The target is a ribbon-helix-helix domain-containing protein from Alphaproteobacteria.

Target sequence: MEKTDLICKNIRIGTHRTSMRLENEIWSALEEIAHREHCKMNAICDLVNHNRPRELSLTAAVRLFIITYFRKAATEEGHFRAGHGKLATLLNTPSNPLPATTHPEISMQDGPRAE

Starting nanobody (VHH), numbered sequentially along the chain: QVQLVESGGGLVQAGDSLRLSCAASGRTSSTNAYAWFRQAPGKEREFVAAIFKFLGFIYYADSVRGRFTISKDNAKNTVNLRMNSLKSEDTAIYYCAAASGGWTSLFTDPDGYDYWGQGTQVTVSS

The predicted pose of the binder on its target:
């Protein structure tokens, strides 16, 4: 597995600046939310910071906010289009049928177990 | 169209508590945020607190954080401001405001709010 790069950006929170290190995908999601809400990313981060539990870092609170934001917009149609709900079926799918009856002239294509 | 009516203002002594209410009516389903502002004589209108439809997020001005609590009762469609440990500098007319569009201004800026109540006077004597 390859390392995920963290991108550092300076974010203004109220009258103070702070730096945040987040994956590119998280920055992209945050930018999408800012666009949808017609506001600046700094305003979203300020709001999240103001409402986070004391125990939760700003970066953790931003990640949780992003997940919550998109979960509230999720629809059953969206889940269906994404193919959700099939995992249990996939986990129970037989890996192999029994070998077919070979006929005299065929070469053995799948002598060992094959996918 | 949203109508806002404040109540609960009055004269209290320093250290007392007071609870303001803002009754919202009309087309409130499209309202994205409610806020309290205040205006002391000779001063500009000052942000106090806001509560957002979005996840119920709350924001306080530094001058009131820890002393004031904003909340919303969705069943009664009222926005409340509980003010504890009141000081003479809290003396002002308190206004309820609502925003129903996107945020083209800072949410601490009065210009970001589309609807306003008439205000309720809070006077804190020493």
């Amino acid at each position: 597995m390859e390392k995920t790069d963290l991108i550092c950006k300076n974010i203004r929170i109220g009258t103070h600046r702070t730096s945040m290190r987040l994956e590119n995908e998280i920055w992209s999601a945050l930018e999408e939310i800012a666009h949808r809400e017609h506001c600046k990313m700094n305003a979203i981060c300020d709001l999240v910071n103001h409402n986070r539990p004391r125990e939760l870092s700003l970066t953790a609170a931003v990640r949780l906010f992003i997940i919550t934001y998109f979960r509230k917009a999720a629809t059953e149609e969206g889940h269906f289009r994404a193919g959700h709900g099939k995992l249990a079926t996939l986990l129970n799918t037989p890996s192999n049928p029994l070998p077919a009856t070979t006929h005299p002239e065929i070469s053995m294509q799948d002598g060992p177990r094959a996918e | 169209q949203v109508q806002l009516v404040e109540s609960g203002g009055g004269l209290v002594q320093a250290g007392d508590s007071l609870r303001l209410s803002c009754a919202a009516s009309g087309r409130t389903s499209s309202t994205n945020a409610y806020a309290w502002f205040r205006q002391a004589p000779g001063k500009e209108r000052e942000f106090v607190a806001a509560i957002f439809k979005f996840l119920g997020f709350i924001y306080y001005a530094d001058s009131v954080r820890g002393r004031f609590t904003i909340s919303k009762d969705n069943a009664k469609n009222t926005v409340n401001l509980r003010m504890n440990s009141l000081k003479s500098e809290d003396t002002a007319i308190y206004y309820c405001a609502a925003a129903s569009g996107g945020w083209t201004s800072l949410f601490t800026d009065p210009d970001g709010y589309d609807y306003w109540g008439q205000g309720t006077q809070v006077t804190v004597s020493s």

All structures and binding effects here come from model predictions, so experiments could tell a different story.

## Mutant 1: CDR2 and CDR3

What does L55→M/W103→L/T104→S do to the starting nanobody?

Result: The modelled interaction gets stronger, and this mutant becomes the current lead. In CDR3, the binder's W103 only grazes target residues E37, H38 and C39. The smaller L103 packs against E37 and L47 and hydrogen bonds to E37 through its backbone. Beside it, S104 brushes the target where T104 had no steady contact, and S105 settles against target C39. In CDR2, M55 keeps the leucine's contacts with target F65 and T68 but gives up K72.

A closer fit of CDR3 is a plausible source of the gain, though the three mutations arrive together and none can be credited alone.

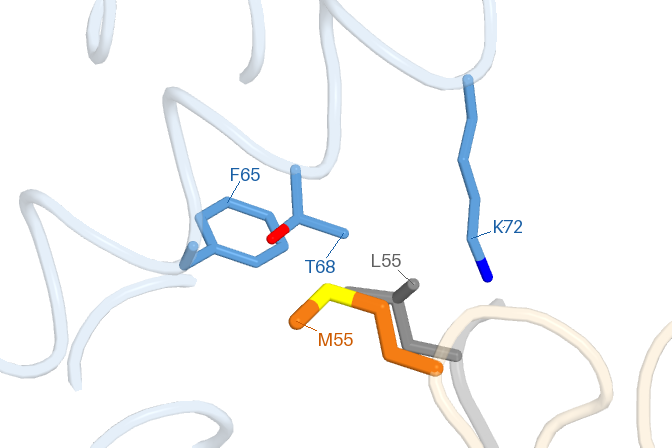
L55→M near target F65, T68 and K72, with the old side chain in gray, the new one in orange and target residues in blue. Only one of the repeated predictions is pictured each time, with dashes for its possible hydrogen bonds; the text counts only contacts that most of the models share.

## Mutant 2: Histidines in CDR2

How does the current lead respond to M55→H/I58→H?

Result: Predicted affinity is essentially unchanged, so the lead stays as it is. H55 rests on target F65 and T68, as the methionine does, and also reaches Y69. H58 keeps the backbone hydrogen bond to target N51 and adds one from its side chain, which isoleucine cannot do.

Elsewhere, binder F54 picks up target E37, while L103 trades its E37 contacts for C39 and S105 leaves C39. These gains and losses may simply cancel.

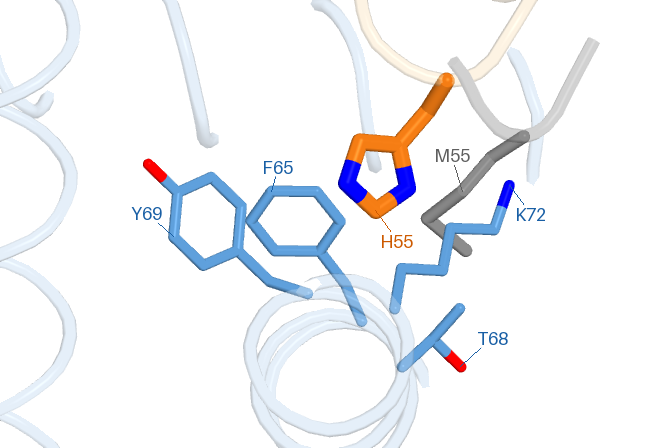
M55→H with target F65, T68, Y69 and K72.

## Mutant 3: Three CDR2 aromatics

What happens with F54→H/F57→M/Y59→M?

Result: Predicted affinity is far lower, and the mutant has no reliable binding pose. In the lead, these rings cover a long stretch of helical target surface. F54 lies against target F65, Y69 and K72, and F57 against L47, V48, N51 and F65. Y59 packs on D46, L47 and H50 and hydrogen bonds to D46.

Histidine is more polar than phenylalanine, and methionine offers neither a flat face nor a hydroxyl. The combined loss of packing and a polar anchor probably explains the drop.

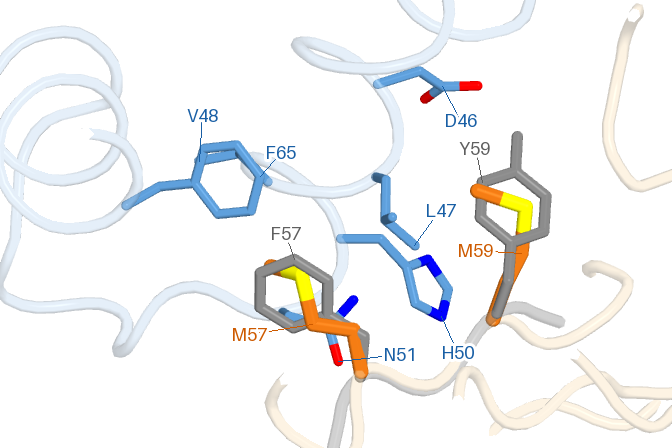
F57→M and Y59→M with target D46, L47, V48, H50, N51 and F65.

## Mutant 4: Tyrosine at 103

How does L103→Y in CDR3 compare with the current lead?

Result: It ranks worse. Leucine packs on target E37 and L47 and makes a backbone hydrogen bond to E37, whereas tyrosine only skims E37 and H38. Binder S105 also loses its contact with target C39.

This resembles the loose arrangement of the original tryptophan, suggesting that a large, rigid ring has trouble settling here.

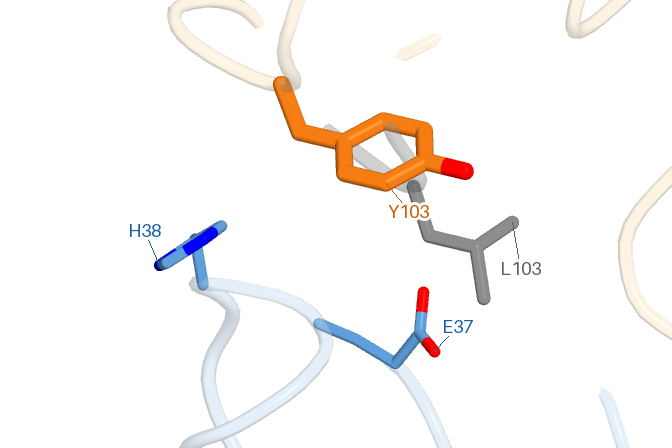
L103→Y with target E37 and H38, the old binder overlaid on the new pose.

## Mutant 5: Glycine at 103

What about removing that side chain with L103→G?

Result: Predicted affinity decreases, and the binding pose shifts. G103 makes only a glancing contact with target H38, giving up the packing on E37 and L47 along with the backbone hydrogen bond. Binder F54 gains a contact with target E37, which evidently does not compensate.

Taken with tyrosine, this suggests that position 103 needs enough nonpolar bulk to reach target L47, in a shape that fits. Leucine offers both, and it stays.

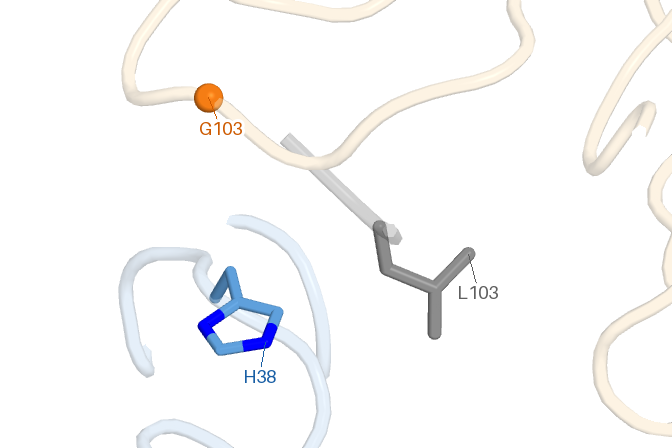
L103→G with target H38, the old binder overlaid on the new pose.

## Mutant 6: Positions 56 and 105

What is the effect of G56→R/S105→F?

Result: The pair is predicted to destabilize the complex severely, and no dependable pose emerges. In the lead, G56 in CDR2 lightly touches target N51, and S105 in CDR3 sits against C39 in a target loop.

Both mutations put a large side chain where a very small one lies near the target, so crowding is a reasonable guess. Replacing glycine may also restrict the shape of CDR2. Either mutation, or both, could be responsible.

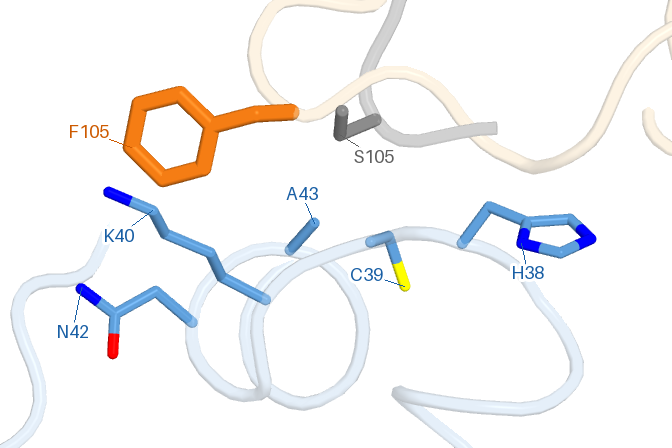
S105→F with target H38, C39, K40, N42 and A43.

## Mutant 7: Two glutamates

How does the nanobody fare with Y59→E/G102→E?

Result: The modelled interaction gets much weaker, with no trustworthy pose. The lead's Y59 hydrogen bonds to target D46, and its G102 in CDR3 just brushes target E37. Each new glutamate would therefore bring a negative charge close to an acidic target residue.

Repulsion is a likely contributor, as is losing the tyrosine ring that covers target L47 and H50. The two mutations cannot be separated here.

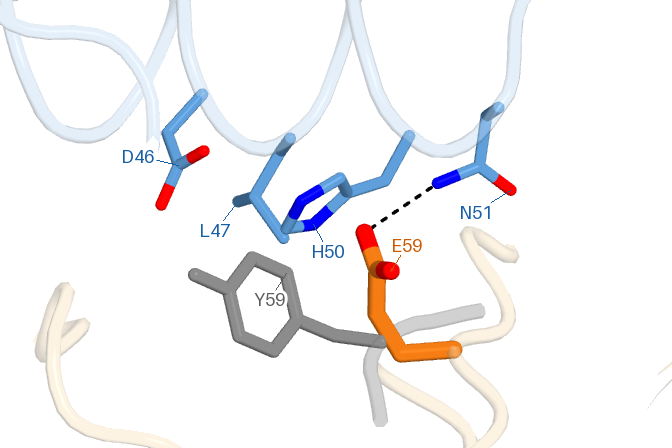
Y59→E with target D46, L47, H50 and N51.

## Mutant 8: Positions 58 and 109

What do the two hydroxyl side chains of I58→T/D109→S bring?

Result: Predicted affinity increases, making this the current lead. Threonine is branched like isoleucine but can hydrogen bond, and T58 now engages target N51 through both its side chain and its backbone. Position 109 in CDR3 has no steady target contact before or after, though the mutation removes a negative charge.

Other contacts rearrange too. Binder S105 swaps packing on target C39 for a hydrogen bond to the K40 backbone, L103 moves from E37 to C39, and F54 gains E37. Since H58 also bonds to N51 in mutant 2 without a net benefit, that bond may be only part of the explanation, and neither mutation is tested alone.

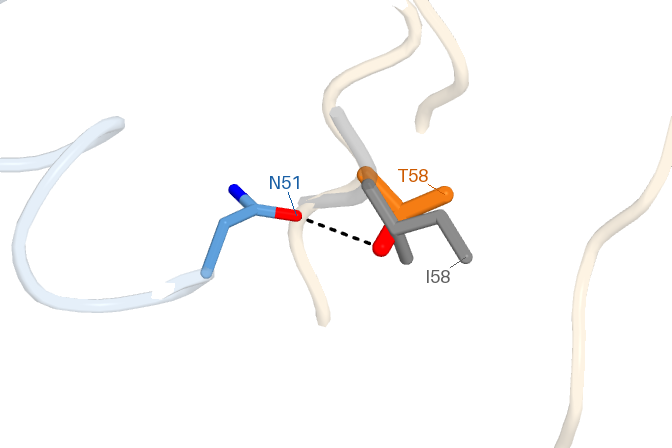
I58→T with target N51.

## Mutant 9: Positions 52, 59 and 107

Where does F52→P/Y59→V/F107→R leave the complex?

Result: It ranks far worse, and its pose cannot be placed with confidence. In the lead, F52 and Y59 from CDR2 and F107 from CDR3 all converge on target L47, surrounding that hydrophobic side chain with aromatic rings.

Proline constrains the backbone, valine is short and cannot hydrogen bond to target D46 as tyrosine does, and arginine brings charge to a nonpolar contact. Together they probably dismantle the cluster around L47.

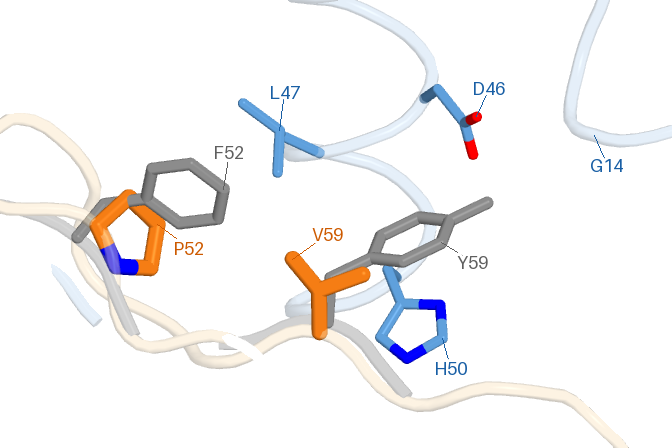
Y59→V and F52→P with target G14, D46, L47 and H50, the mutant overlaid on the earlier design's pose.

## Mutant 10: Neighbors in CDR2

What changes with T58→M/Y59→W?

Result: Predicted affinity decreases sharply, and the mutant has no well-defined pose. Methionine cannot reproduce the hydrogen bond from the T58 hydroxyl to target N51. Tryptophan keeps position 59 aromatic, but it is bulkier and carries its hydrogen bond donor in a different place, so it may not reach target D46.

Earlier leads manage with a nonpolar isoleucine at 58, which makes the tryptophan the likelier culprit, although this pair does not prove it.

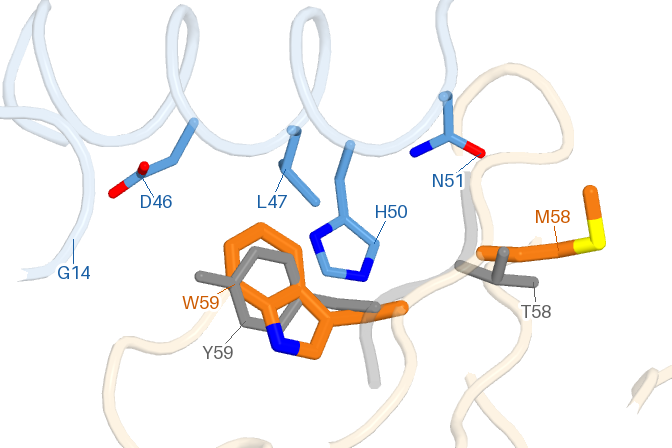
Y59→W and T58→M with target G14, D46, L47, H50 and N51.

## Mutant 11: Histidine at 52

What does the single mutation F52→H do?

Result: It is predicted to destabilize the complex greatly, leaving no convincing pose. The binder's F52 packs only against target L47, which could make it look like a minor player.

Histidine keeps a flat ring but is smaller and has polar nitrogens, for which a leucine offers no hydrogen bonding partner. The size of the effect suggests that this contact needs to stay hydrophobic, or that F52 also helps hold the binding loops in shape.

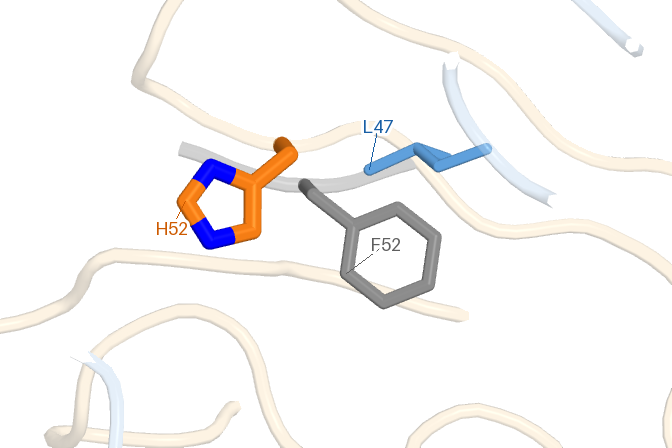
F52→H with target L47.

## Mutant 12: Methionine at 59

How does Y59→M behave on its own?

Result: Predicted affinity is much lower. Methionine still packs on target L47 and H50, but both the hydrogen bond and the packing with D46 disappear. The binder's framework residue Y60 stops packing on target H50, and S105 loses its bond to the K40 backbone. New contacts from binder M55 to target K72 and from F107 to A43 do not make up for this.

This mutant isolates position 59, and it suggests that hydrophobic contact alone is insufficient there. Tyrosine seems to suit the site because it combines a ring of the appropriate size with a hydroxyl that reaches the aspartate.

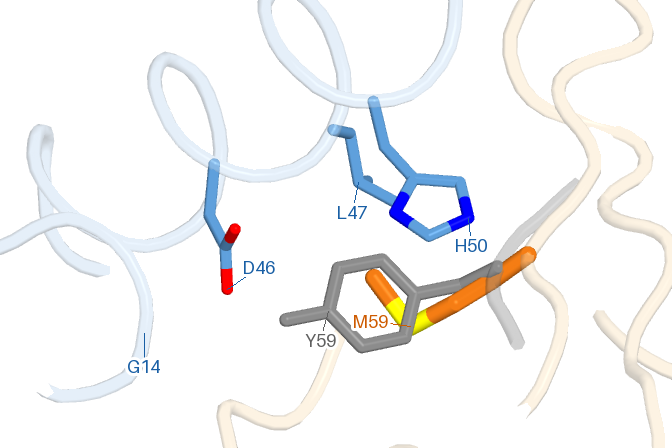
Y59→M with target G14, D46, L47 and H50.

## Mutant 13: Tryptophan at 54

What follows from enlarging a CDR2 ring with F54→W?

Result: The modelled interaction gets weaker. The lead's F54 packs on target E37, F65 and Y69. Tryptophan keeps E37 and F65, adds a hydrogen bond to E37 and reaches L47, but loses Y69.

The larger ring may sit less comfortably against the target's F65 and Y69 pair. A new hydrogen bond need not pay off, particularly with a glutamate that water can already satisfy.

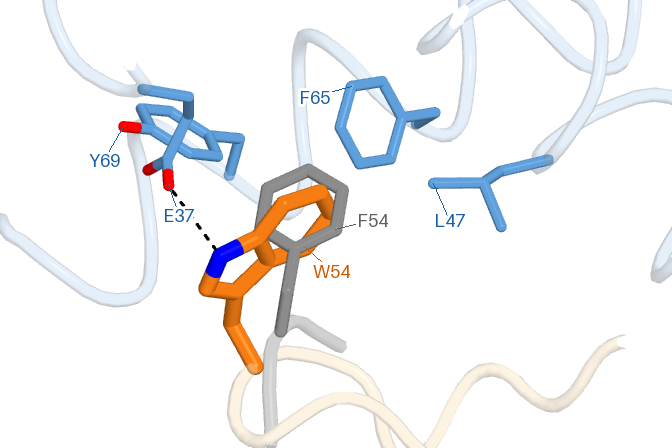
F54→W with target E37, L47, F65 and Y69.

## Mutant 14: Leucine at 54

And what follows from F54→L at the same position?

Result: Predicted affinity is higher, and this mutant takes over as the current lead. L54 holds on to target F65 and Y69 while releasing E37. At the same time, binder L103 gains a backbone-to-backbone hydrogen bond with E37.

One reading fits all three residues compared at this position: the useful job is to pack on F65 and Y69, and extra bulk toward E37 gets in the way of CDR3. Leucine appears large enough for that job without crowding.

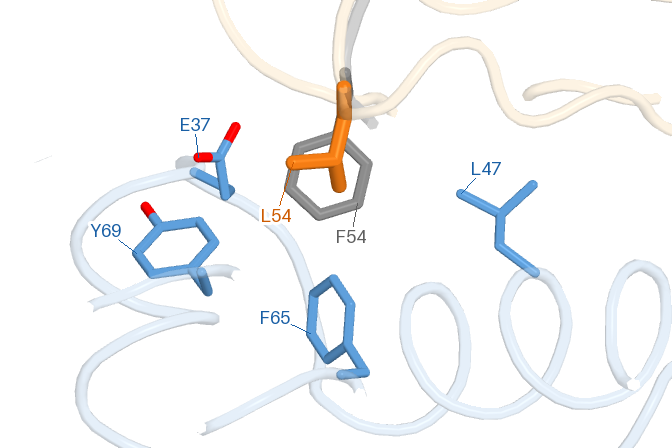
F54→L with target E37, L47, F65 and Y69.

## Mutant 15: Positions 54, 57 and 59

How does L54→V/F57→Q/Y59→H compare?

Result: This mutant ranks much worse and lacks a credible pose. Valine is shorter than leucine and may not reach target F65 and Y69. Glutamine puts a polar amide where F57 covers the largely hydrophobic patch of target L47, V48 and F65. Histidine is probably too short to replace the bond from Y59 to target D46.

Any of these could contribute, and the current lead is kept.

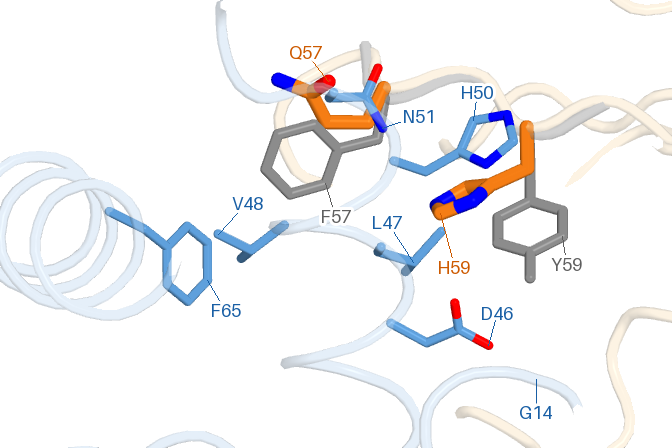
F57→Q and Y59→H with target G14, D46, L47, V48, H50, N51 and F65, the mutant overlaid on the earlier design's pose.

## The final design

The best design overall is mutant 14, which carries F54→L/L55→M/I58→T/W103→L/T104→S/D109→S. It ranks far better than the starting nanobody, and its interface is predicted with confidence.

Final sequence: QVQLVESGGGLVQAGDSLRLSCAASGRTSSTNAYAWFRQAPGKEREFVAAIFKLMGFTYYADSVRGRFTISKDNAKNTVNLRMNSLKSEDTAIYYCAAASGGLSSLFTSPDGYDYWGQGTQVTVSS

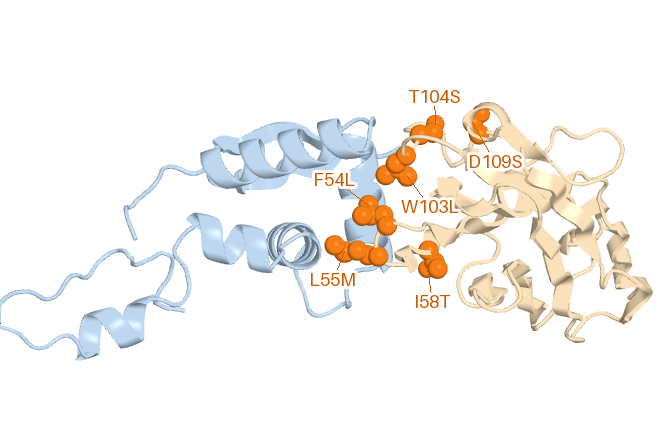
The whole final complex, with the target in pale blue, the binder in pale orange and side chains that differ from the start as orange spheres.

## What this target wants

The predictions favor a hydrophobic cluster around target L47, built from binder F52, F57, Y59, L103 and F107. Single mutations give the clearest support for phenylalanine at 52 and tyrosine at 59, whose hydroxyl bonds to target D46. Every mutant that replaces Y59 ranks far worse. F57 and F107 are well placed, but are only ever changed alongside Y59.

At binder positions 54 and 103, the predictions favor medium-sized aliphatic side chains. Leucine outranks phenylalanine and tryptophan at 54, where it joins M55 on target F65 and Y69, and it outranks tyrosine and glycine at 103.

Polar contacts line this core in the best model. Binder T58 hydrogen bonds to target N51, framework residues Y60 and R65 hold target H50, and L103 and S105 bond to the backbone of target E37 and K40.

The predictions argue against polar replacements in the L47 cluster and against oversized rings at 54 or 103. Less certainly, since the evidence comes from paired mutations, they also disfavor bulky residues at 56 and 105 and acidic side chains facing target D46 or E37.